# Mutating a minibinder against a DUF211 domain-containing protein

The target is a DUF211 domain-containing protein from Thermoprotei.

Target sequence: MDGEMEGEEGTEAGIVRLVLDVLKPREISLEDLALAVGEVEGVDAVDITVTEVDSRTETLKISINGEDISLDDIENVLNEYSTIIRSIDAISVRRIREKVEK

Starting binder: MSEEDEIEITIEIPRSDYIGKYLEEEFIPENEEDEEALDFARRIAKKFLGKYFSKAFIIVTITKGKKKKKLVFEWEKD

In silico complex, binder last:
């Protein structure tokens, strides 16, 4: 018996794409970061582009695609790698609105 | 189960020089379905953008099947 947490009709939606501007320490591996983000539930693909480099940090554009992605989970993984989200460039959600219920 | 009617909503935060091009083509919701989608986009923006922006012009793209509508509006954090 599963408890349902749905609070309101028409809110069944999940993030399918995120584009983030993040700041990463130079010593953190891009490959390690990309793999870690890719292991988050719902993530199907991760694309990372380095947009700016200085002596201690790199600025990245991270594109994440998938189904029902949790932004909180993504942020938590990034923070585990000392990587900070500075802003959101784009967010895409897909909503399935059910027309027949009962 | 029920028959799905899939809608994808994309919220973009363009650079300020983009906004000038889109204001002349601002789209006004034409029906209740458009209004509901815009309200949903506002909730998404409030939930996720408020940490990073206090105010922004945003582009909201609503995709349903092959139909695509773009809305440009000013969003403010409450």
């Amino acid at each position: 018996m599963d408890g349902e947490m749905e609070g309101e009709e028409g809110t069944e939606a999940g993030i399918v794409r995120l584009v983030l501007d993040v700041l990463k320490p130079r010593e953190i591996s891009l490959e390690d970061l990309a793999l870690a983000v890719g292991e988050v539930e719902g993530v199907d693909a991760v694309d990372i582009t380095v947009t700016e480099v200085d002596s201690r940090t790199e600025t990245l554009k991270i594109s994440i695609n998938g189904e029902d992605i949790s932004l909180d989970d993504i942020e938590n993984v990034l923070n585990e790698y000392s990587t900070i989200i500075r802003s959101i460039d784009a967010i895409s959600v897909r909503r399935i609105r059910e027309k027949v219920e009962k | 189960m029920s028959e799905e009617d899939e809608i994808e909503i994309t919220i973009e935060i363009p650079r300020s020089d983009y906004i000038g091009k889109y204001l002349e083509e601002e789209f006004i919701p034409e029906n209740e379905e458009d209004e509901e989608a815009l309200d949903f986009a506002r909730r998404i923006a409030k939930k996720f953008l408020g940490k990073y922006f206090s105010k922004a012009f945003i582009i909201v793209t609503i995709t349903k099947g092959k139909k695509k509508k773009k809305l440009v509006f000013e969003w403010e954090k409450d």

All structures and outcomes here are computed predictions, plausible but not checked by experiment.

## 1. Phe40Glu + Leu49Met

Phe40Glu + Leu49Met in the binder produces much looser predicted binding than the starting design. Phe40, in the second helix, originally rests on target Ala13, Val93 and Arg95, while loop residue Leu49 covers target Ile88. This candidate has no reliable pose, but putting a charge against a largely nonpolar patch is a plausible cost.

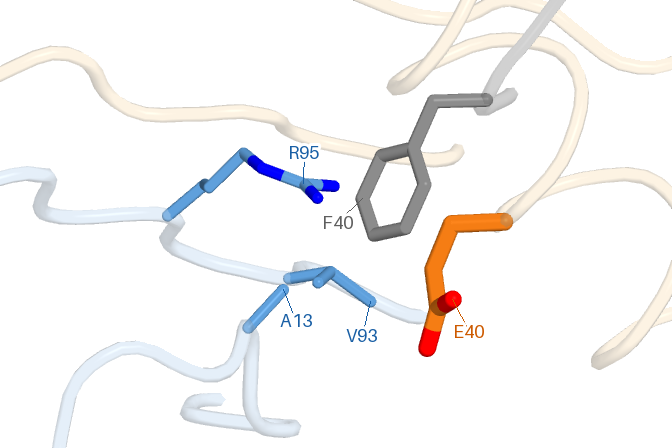
Phe40Glu beside target Ala13, Val93 and Arg95, with the old side chain gray, the new one orange and target residues blue. Only one of the repeated predictions is pictured each time, with dashes for its possible hydrogen bonds; a bond that most other predictions lack is treated as absent in the text.

## 2. Glu6Leu + Phe48Val

Benchmarked against the running best, Glu6Leu + Phe48Val ranks lower for predicted binding. Leucine cannot keep the first-strand salt bridge from Glu6 to target Arg94. Valine is probably too short to replace helical Phe48 against target Ile15, Leu71 and Ile91, although the new placement is uncertain.

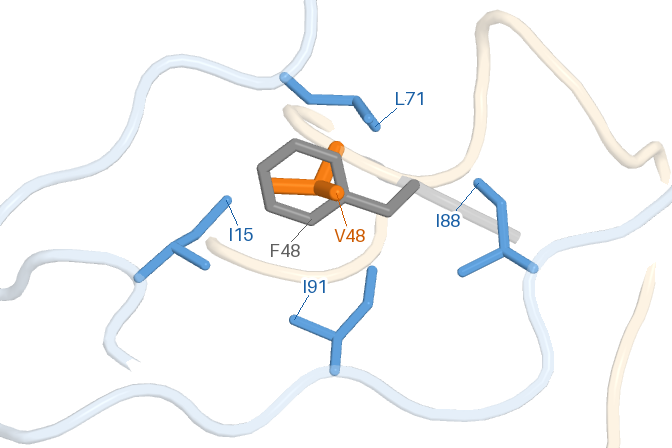
Phe48Val with target Ile15, Leu71, Ile88 and Ile91.

## 3. Phe48Leu + Tyr52Glu

The Phe48Leu + Tyr52Glu variant shows sharply reduced predicted binding. It removes two aromatic rings, including loop residue Tyr52, which lies along the target strand from Ile85 to Ile88. No dependable pose emerges, so lost hydrophobic coverage is only an inference.

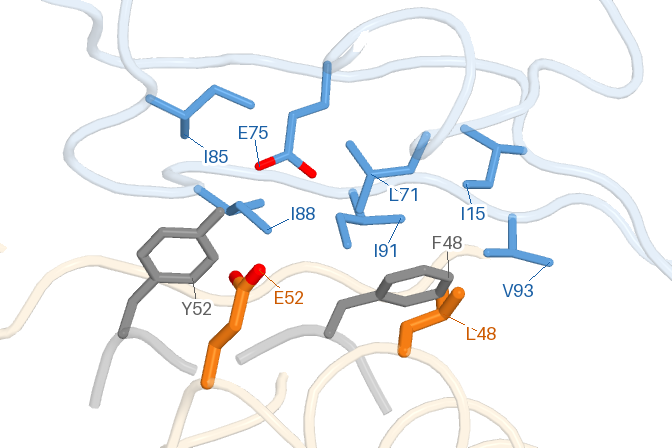
Phe48Leu + Tyr52Glu near target Ile15, Leu71, Glu75, Ile85, Ile88 and Ile91.

## 4. Glu3Leu + Glu36Lys

Honestly, Glu3Leu + Glu36Lys looks like a step backward in the model. Binder loop position 3 makes no lasting contact either way. Helical Glu36 loses its salt bridge to target Arg97 on becoming lysine, and binder Glu33 loses its own too. That arginine probably prefers acidic neighbors.

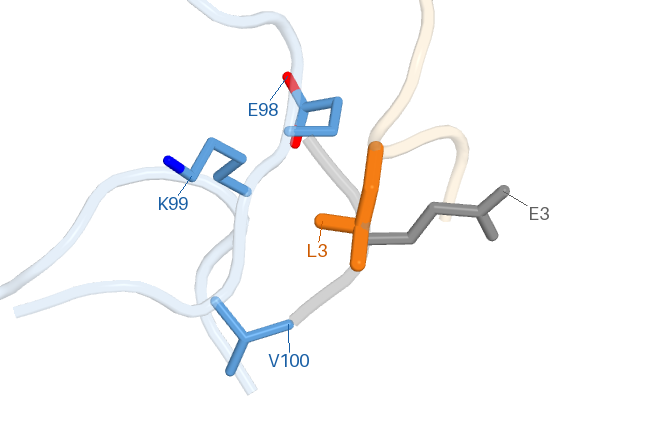
Glu3Leu near target Glu98, Lys99 and Val100.

## 5. Ile7Met + Ile11Leu

Against the target, Ile7Met + Ile11Leu is predicted to perform far better than the running best. Both first-strand positions keep their backbone hydrogen bonds, to target Arg95 and Ile91 respectively. Met7 adds side-chain contact with Arg95, plausibly because a long, flexible chain can lie along an arginine's nonpolar stem. Leu11 meets Ile91 as isoleucine did.

Elsewhere, binder Glu3 gains a backbone bond to target Lys99 and Glu36 a salt bridge to target Arg95, while Glu33 loses its bridge. Neither mutation can be credited alone, and both carry forward.

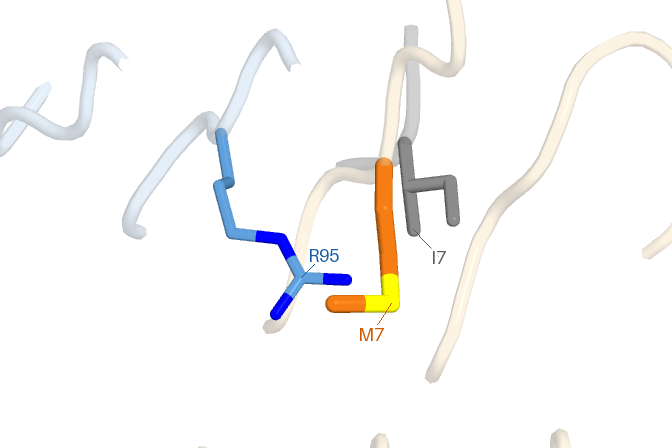
Ile7Met beside target Arg95.

## 6. Glu6Leu + Tyr52Leu

Glu6Leu + Tyr52Leu appears to impair predicted binding severely. Leu6 only grazes target Arg94 and Arg95, giving up the Arg94 salt bridge and contact with Ile96. Leu52 still reaches target Ser87 and Ile88, but loses Ile85 and the hydrogen bond tyrosine makes to Glu75. Hydrophobicity alone seems a poor substitute for reach and polar groups.

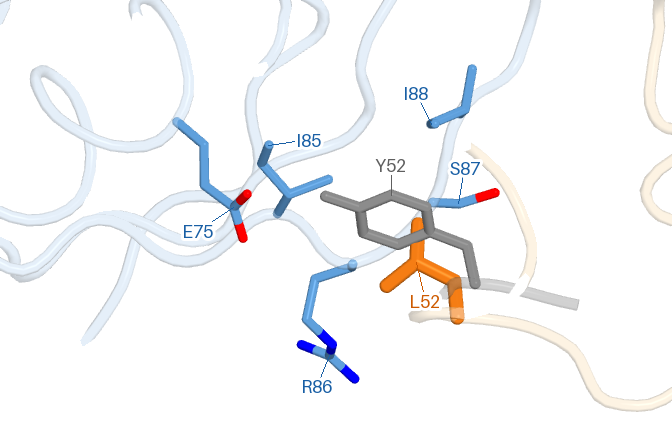
Tyr52Leu with target Glu75 and Ile85 through Ile88.

## 7. Glu3Arg + Leu49Pro

Compared with the running best, Glu3Arg + Leu49Pro gives much looser modelled binding. The pose is unresolved. Arginine may be unwelcome near target Lys99, whose backbone Glu3 pairs with, and proline could distort the loop that holds Leu49 against target Ile88.

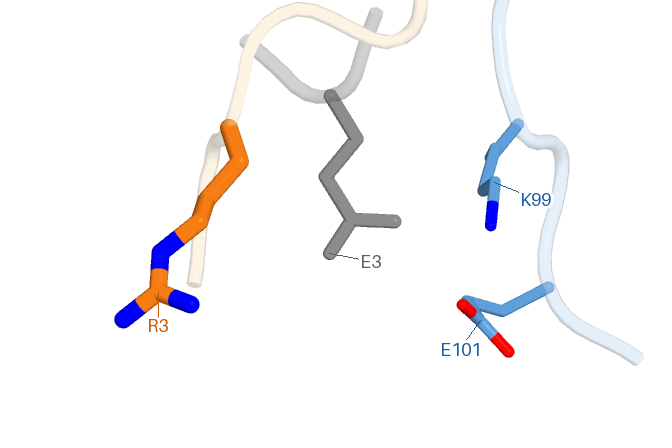
Glu3Arg near target Lys99 and Glu101, with the variant laid onto the earlier design's pose.

## 8. Met7Val + Ile9Val

Met7Val + Ile9Val ranks far below the running best for predicted binding. Both valines keep their backbone bonds, to target Arg95 and Val93, but Val7 loses methionine's side-chain contact with Arg95. Binder Glu3 also lets go of target Lys99. Valine suits strands, yet strand pairing alone is apparently not enough.

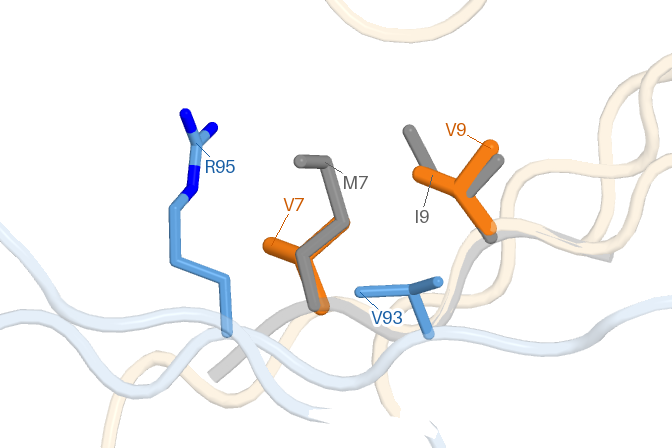
Met7Val + Ile9Val opposite target Val93 and Arg95.

## 9. Leu11Phe + Leu49Phe

Leu11Phe + Leu49Phe shows greatly reduced binding in the prediction. The leucines sit against target Ile91 and Ile88 respectively. Rigid rings may fit these spots poorly, but without a trustworthy pose no particular clash can be identified.

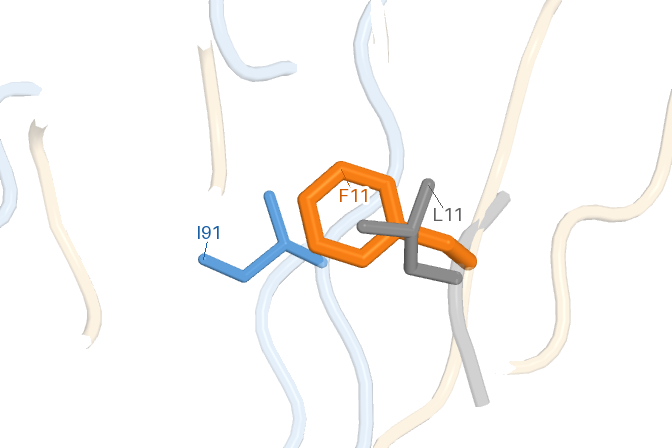
Leu11Phe beside target Ile91.

## 10. Phe40Glu + Phe53Met

Phe40Glu + Phe53Met looks like a step down in predicted binding. Glu40 forms a salt bridge with target Arg95, but the ring's packing against target Met5, Val93 and Arg95 disappears, as do both salt bridges from binder Glu36. In the loop, Met53 only brushes target Ile88, where phenylalanine sat snugly. One new charge pair seemingly cannot repay all that.

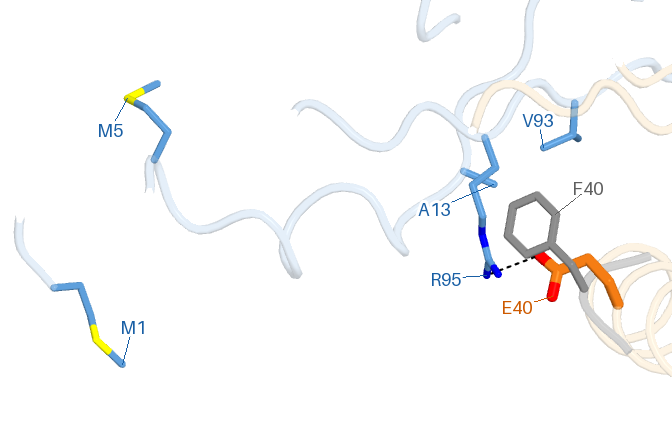
Phe40Glu with target Met1, Met5, Ala13, Val93 and Arg95.

## 11. Glu12Ser + Phe40Tyr

In the model, Glu12Ser + Phe40Tyr performs worse than the running best. Binder strand position 12 hardly reaches target Asp89 and Ala90 with either residue. Tyr40 keeps target Val93 and Arg95 but loses Met5, and binder Ile44 slips off target Ile91. Even a hydroxyl may unsettle this nonpolar cluster.

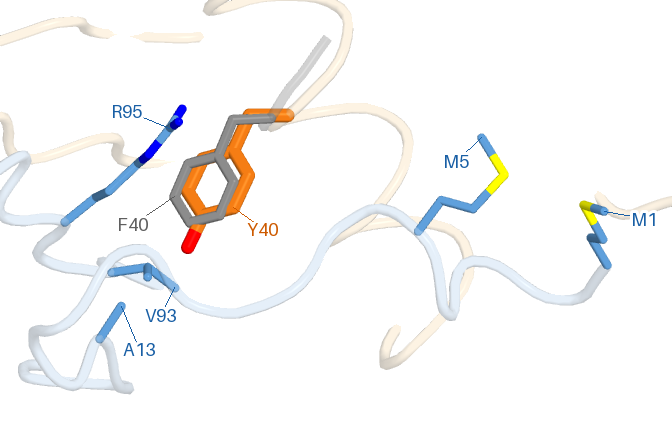
Phe40Tyr with target Met1, Met5, Ala13, Val93 and Arg95.

## 12. Glu3Trp + Leu11Tyr

Glu3Trp + Leu11Tyr is predicted to impair binding badly. With no credible pose, the fate of the old contacts to target Lys99 and Ile91 is unknown. As with Phe11, a ring may be too bulky where leucine fits, though tryptophan could also contribute.

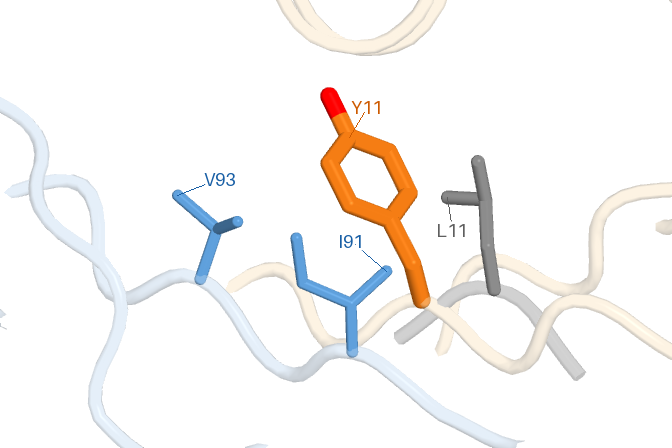
Leu11Tyr near target Ile91 and Val93.

## 13. Glu36Arg + Ile44Met

Glu36Arg + Ile44Met produces much looser computed binding than the running best. Arg36 makes no lasting contact where glutamate bridges target Arg95 and Arg97, echoing Lys36 and suggesting charge repulsion. On the same helix, Met44 keeps target Val93 but loses Ile91. Binder Glu3 and Asp5 also lose their backbone bonds to the target.

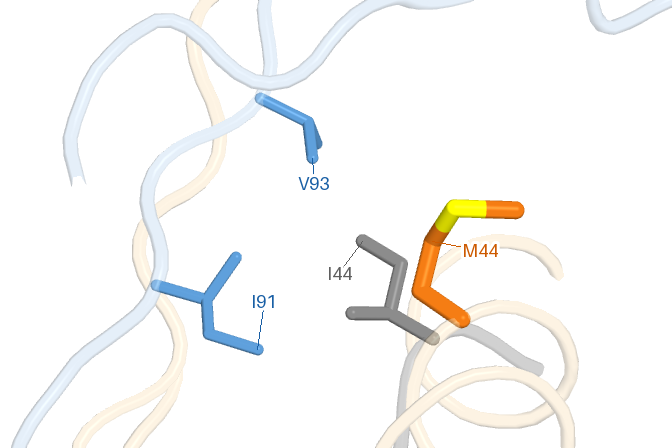
Ile44Met with target Ile91 and Val93.

## 14. Glu3Asp + Leu11Asn

Against the running best, Glu3Asp + Leu11Asn ranks far lower for predicted binding. The binder adopts a different pose: Asp3 pairs with target Arg97 instead of Lys99, and Asn11 with target Asp89 instead of Ile91. Both partners shift by two residues, suggesting a slipped strand register, perhaps because polar asparagine prefers aspartate to isoleucine.

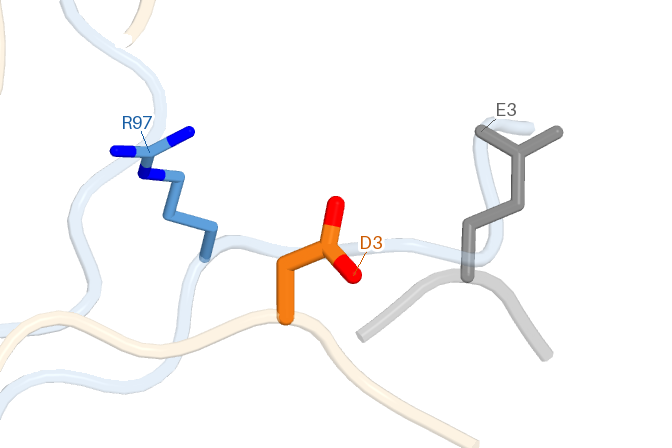
Glu3Asp beside target Arg97, with the old binder laid onto the new pose.

## 15. Glu3Leu + Leu49Ile

The Glu3Leu + Leu49Ile variant shows strongly reduced modelled binding. Leu3 loses the backbone bond to target Lys99, Ile49 no longer holds target Ile88, and binder Glu6 loses its salt bridge to Arg94. Isoleucine branches closer to the backbone than leucine, so shape may matter at position 49 as well as hydrophobicity.

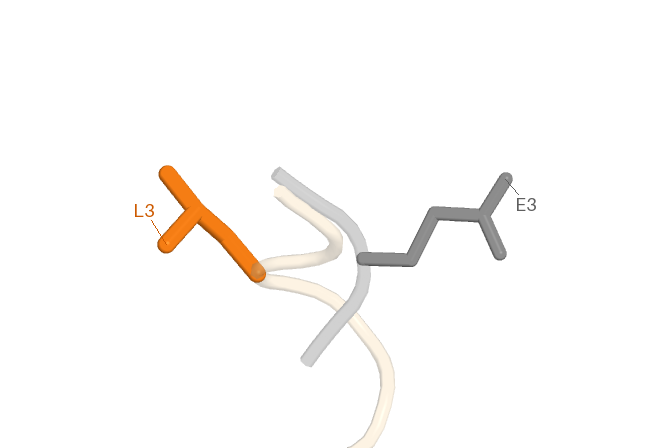
Glu3Leu, with the old binder laid onto the new pose and no target residue close enough to draw.

## 16. Glu4Leu + Phe53Tyr

Glu4Leu + Phe53Tyr looks like an improvement in predicted binding. On the first strand, Leu4 keeps glutamate's contact with target Ile96 and adds Glu98, probably offering a better nonpolar surface while removing a like charge. Tyr53 trades packing against target Ile88 for a hydrogen bond to its backbone, which phenylalanine's side chain cannot make. Either could account for the gain, and both join the running best.

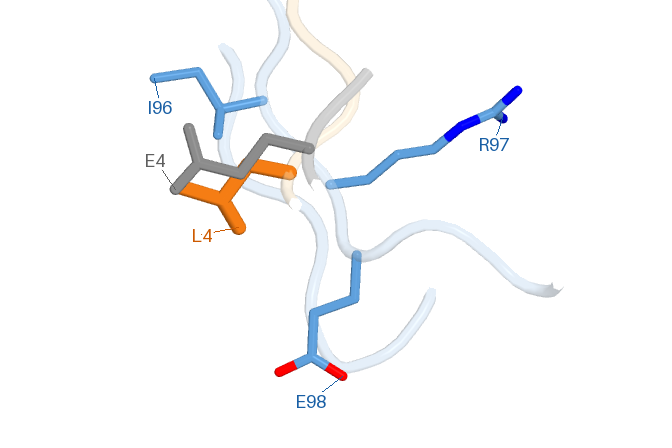
Glu4Leu beside target Ile96, Arg97 and Glu98.

## 17. Leu4Glu + Glu6Asp

Leu4Glu + Glu6Asp is expected to perform worse against the target than the running best. The restored Glu4 holds neither target Ile96 nor Glu98. Asp6 still touches Ile96 but loses the salt bridge to target Arg94, plausibly because it is one carbon shorter than glutamate.

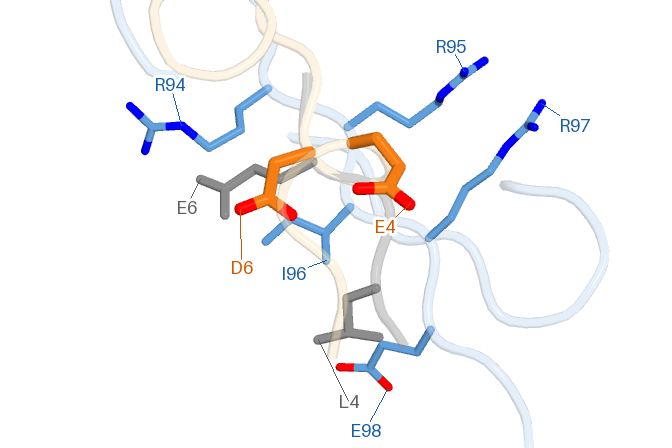
Leu4Glu + Glu6Asp along target Arg94 through Glu98.

## 18. Ile9Val + Ile13Arg

Ile9Val + Ile13Arg appears to weaken predicted binding greatly. Both strand positions keep their backbone bonds, to target Val93 and Asp89, and Arg13 even adds a hydrogen bond to the backbone of target Ile88. Binder Phe48 loses target Met5 and Tyr52 loses Ser87, but these small changes don't explain such a large drop.

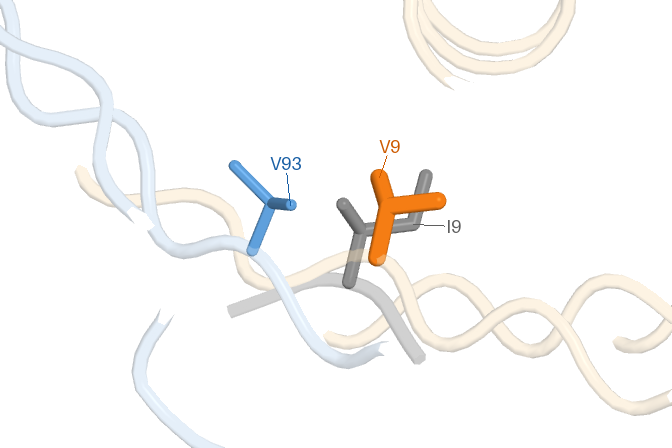
Ile9Val opposite target Val93.

## 19. Asp5Tyr + Ile44Val

Asp5Tyr + Ile44Val gives looser predicted binding than the running best. On the first strand, Tyr5 keeps the backbone bond to target Arg97 and contact with Arg97 and Lys99, but cannot form aspartate's salt bridge. The smaller Val44 retains target Ile91 and Val93 while losing Met5. Both losses may contribute.

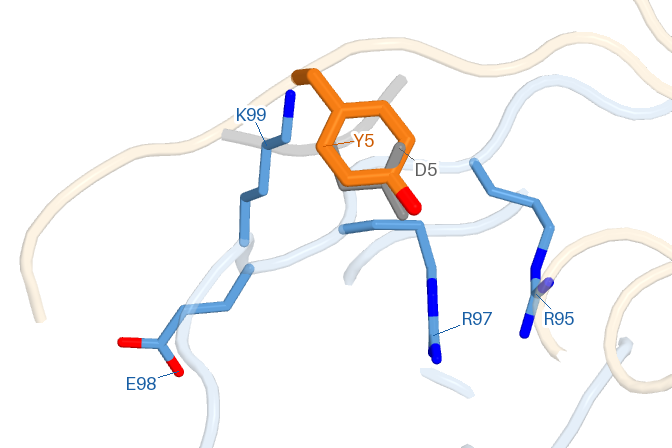
Asp5Tyr near target Arg95, Arg97, Glu98 and Lys99.

## The final design

The best overall is candidate 16, carrying Glu4Leu + Ile7Met + Ile11Leu + Phe53Tyr. It is predicted to bind far better than the start, with a confidently modelled interface.

Final binder: MSELDEMEITLEIPRSDYIGKYLEEEFIPENEEDEEALDFARRIAKKFLGKYYSKAFIIVTITKGKKKKKLVFEWEKD

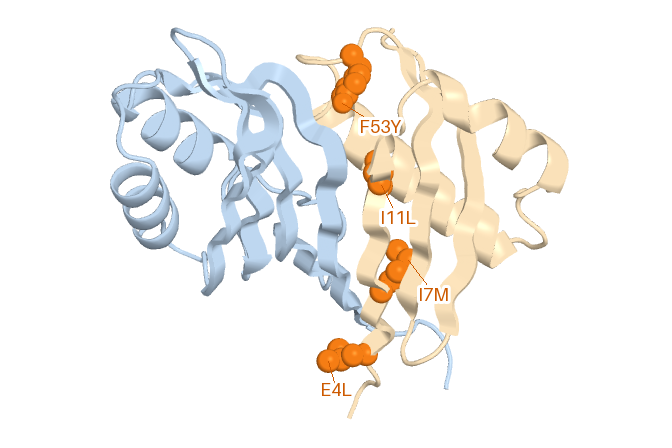
The final complex, with the target pale blue, the binder pale orange and side chains that differ from the start as orange spheres.

## What this target wants

Mutations always came in pairs, so individual preferences are inferred. The predictions favor a binder strand paired with the target's edge from Asp89 to Lys99, through backbone bonds at binder positions 3, 5, 7, 9, 11 and 13. Favored side chains here include Leu4 against target Ile96 and Glu98, the long Met7 along Arg95, Ile9, and a medium-sized aliphatic residue at 11, as with Leu11.

They also favor acids facing the target's arginines: binder Asp5 for Arg97, Glu6 for Arg94, and Glu36 for Arg95 and Arg97.

Binder Phe40, Ile44 and Phe48 cover the nonpolar patch around target Met5, Ile91 and Val93, with Leu49 on Ile88. Nearby, binder Tyr52 lies along target Ile85 to Ile88, and Tyr53 donates a hydrogen bond to the Ile88 backbone.

The predictions argue against positive charge at binder position 36, aromatic or polar residues at 11, added polarity at 40, and shorter side chains at 6, 7, 9, 44, 48 or 52. Every candidate replacing Glu3 or Leu49 also ranks lower, so both are best kept.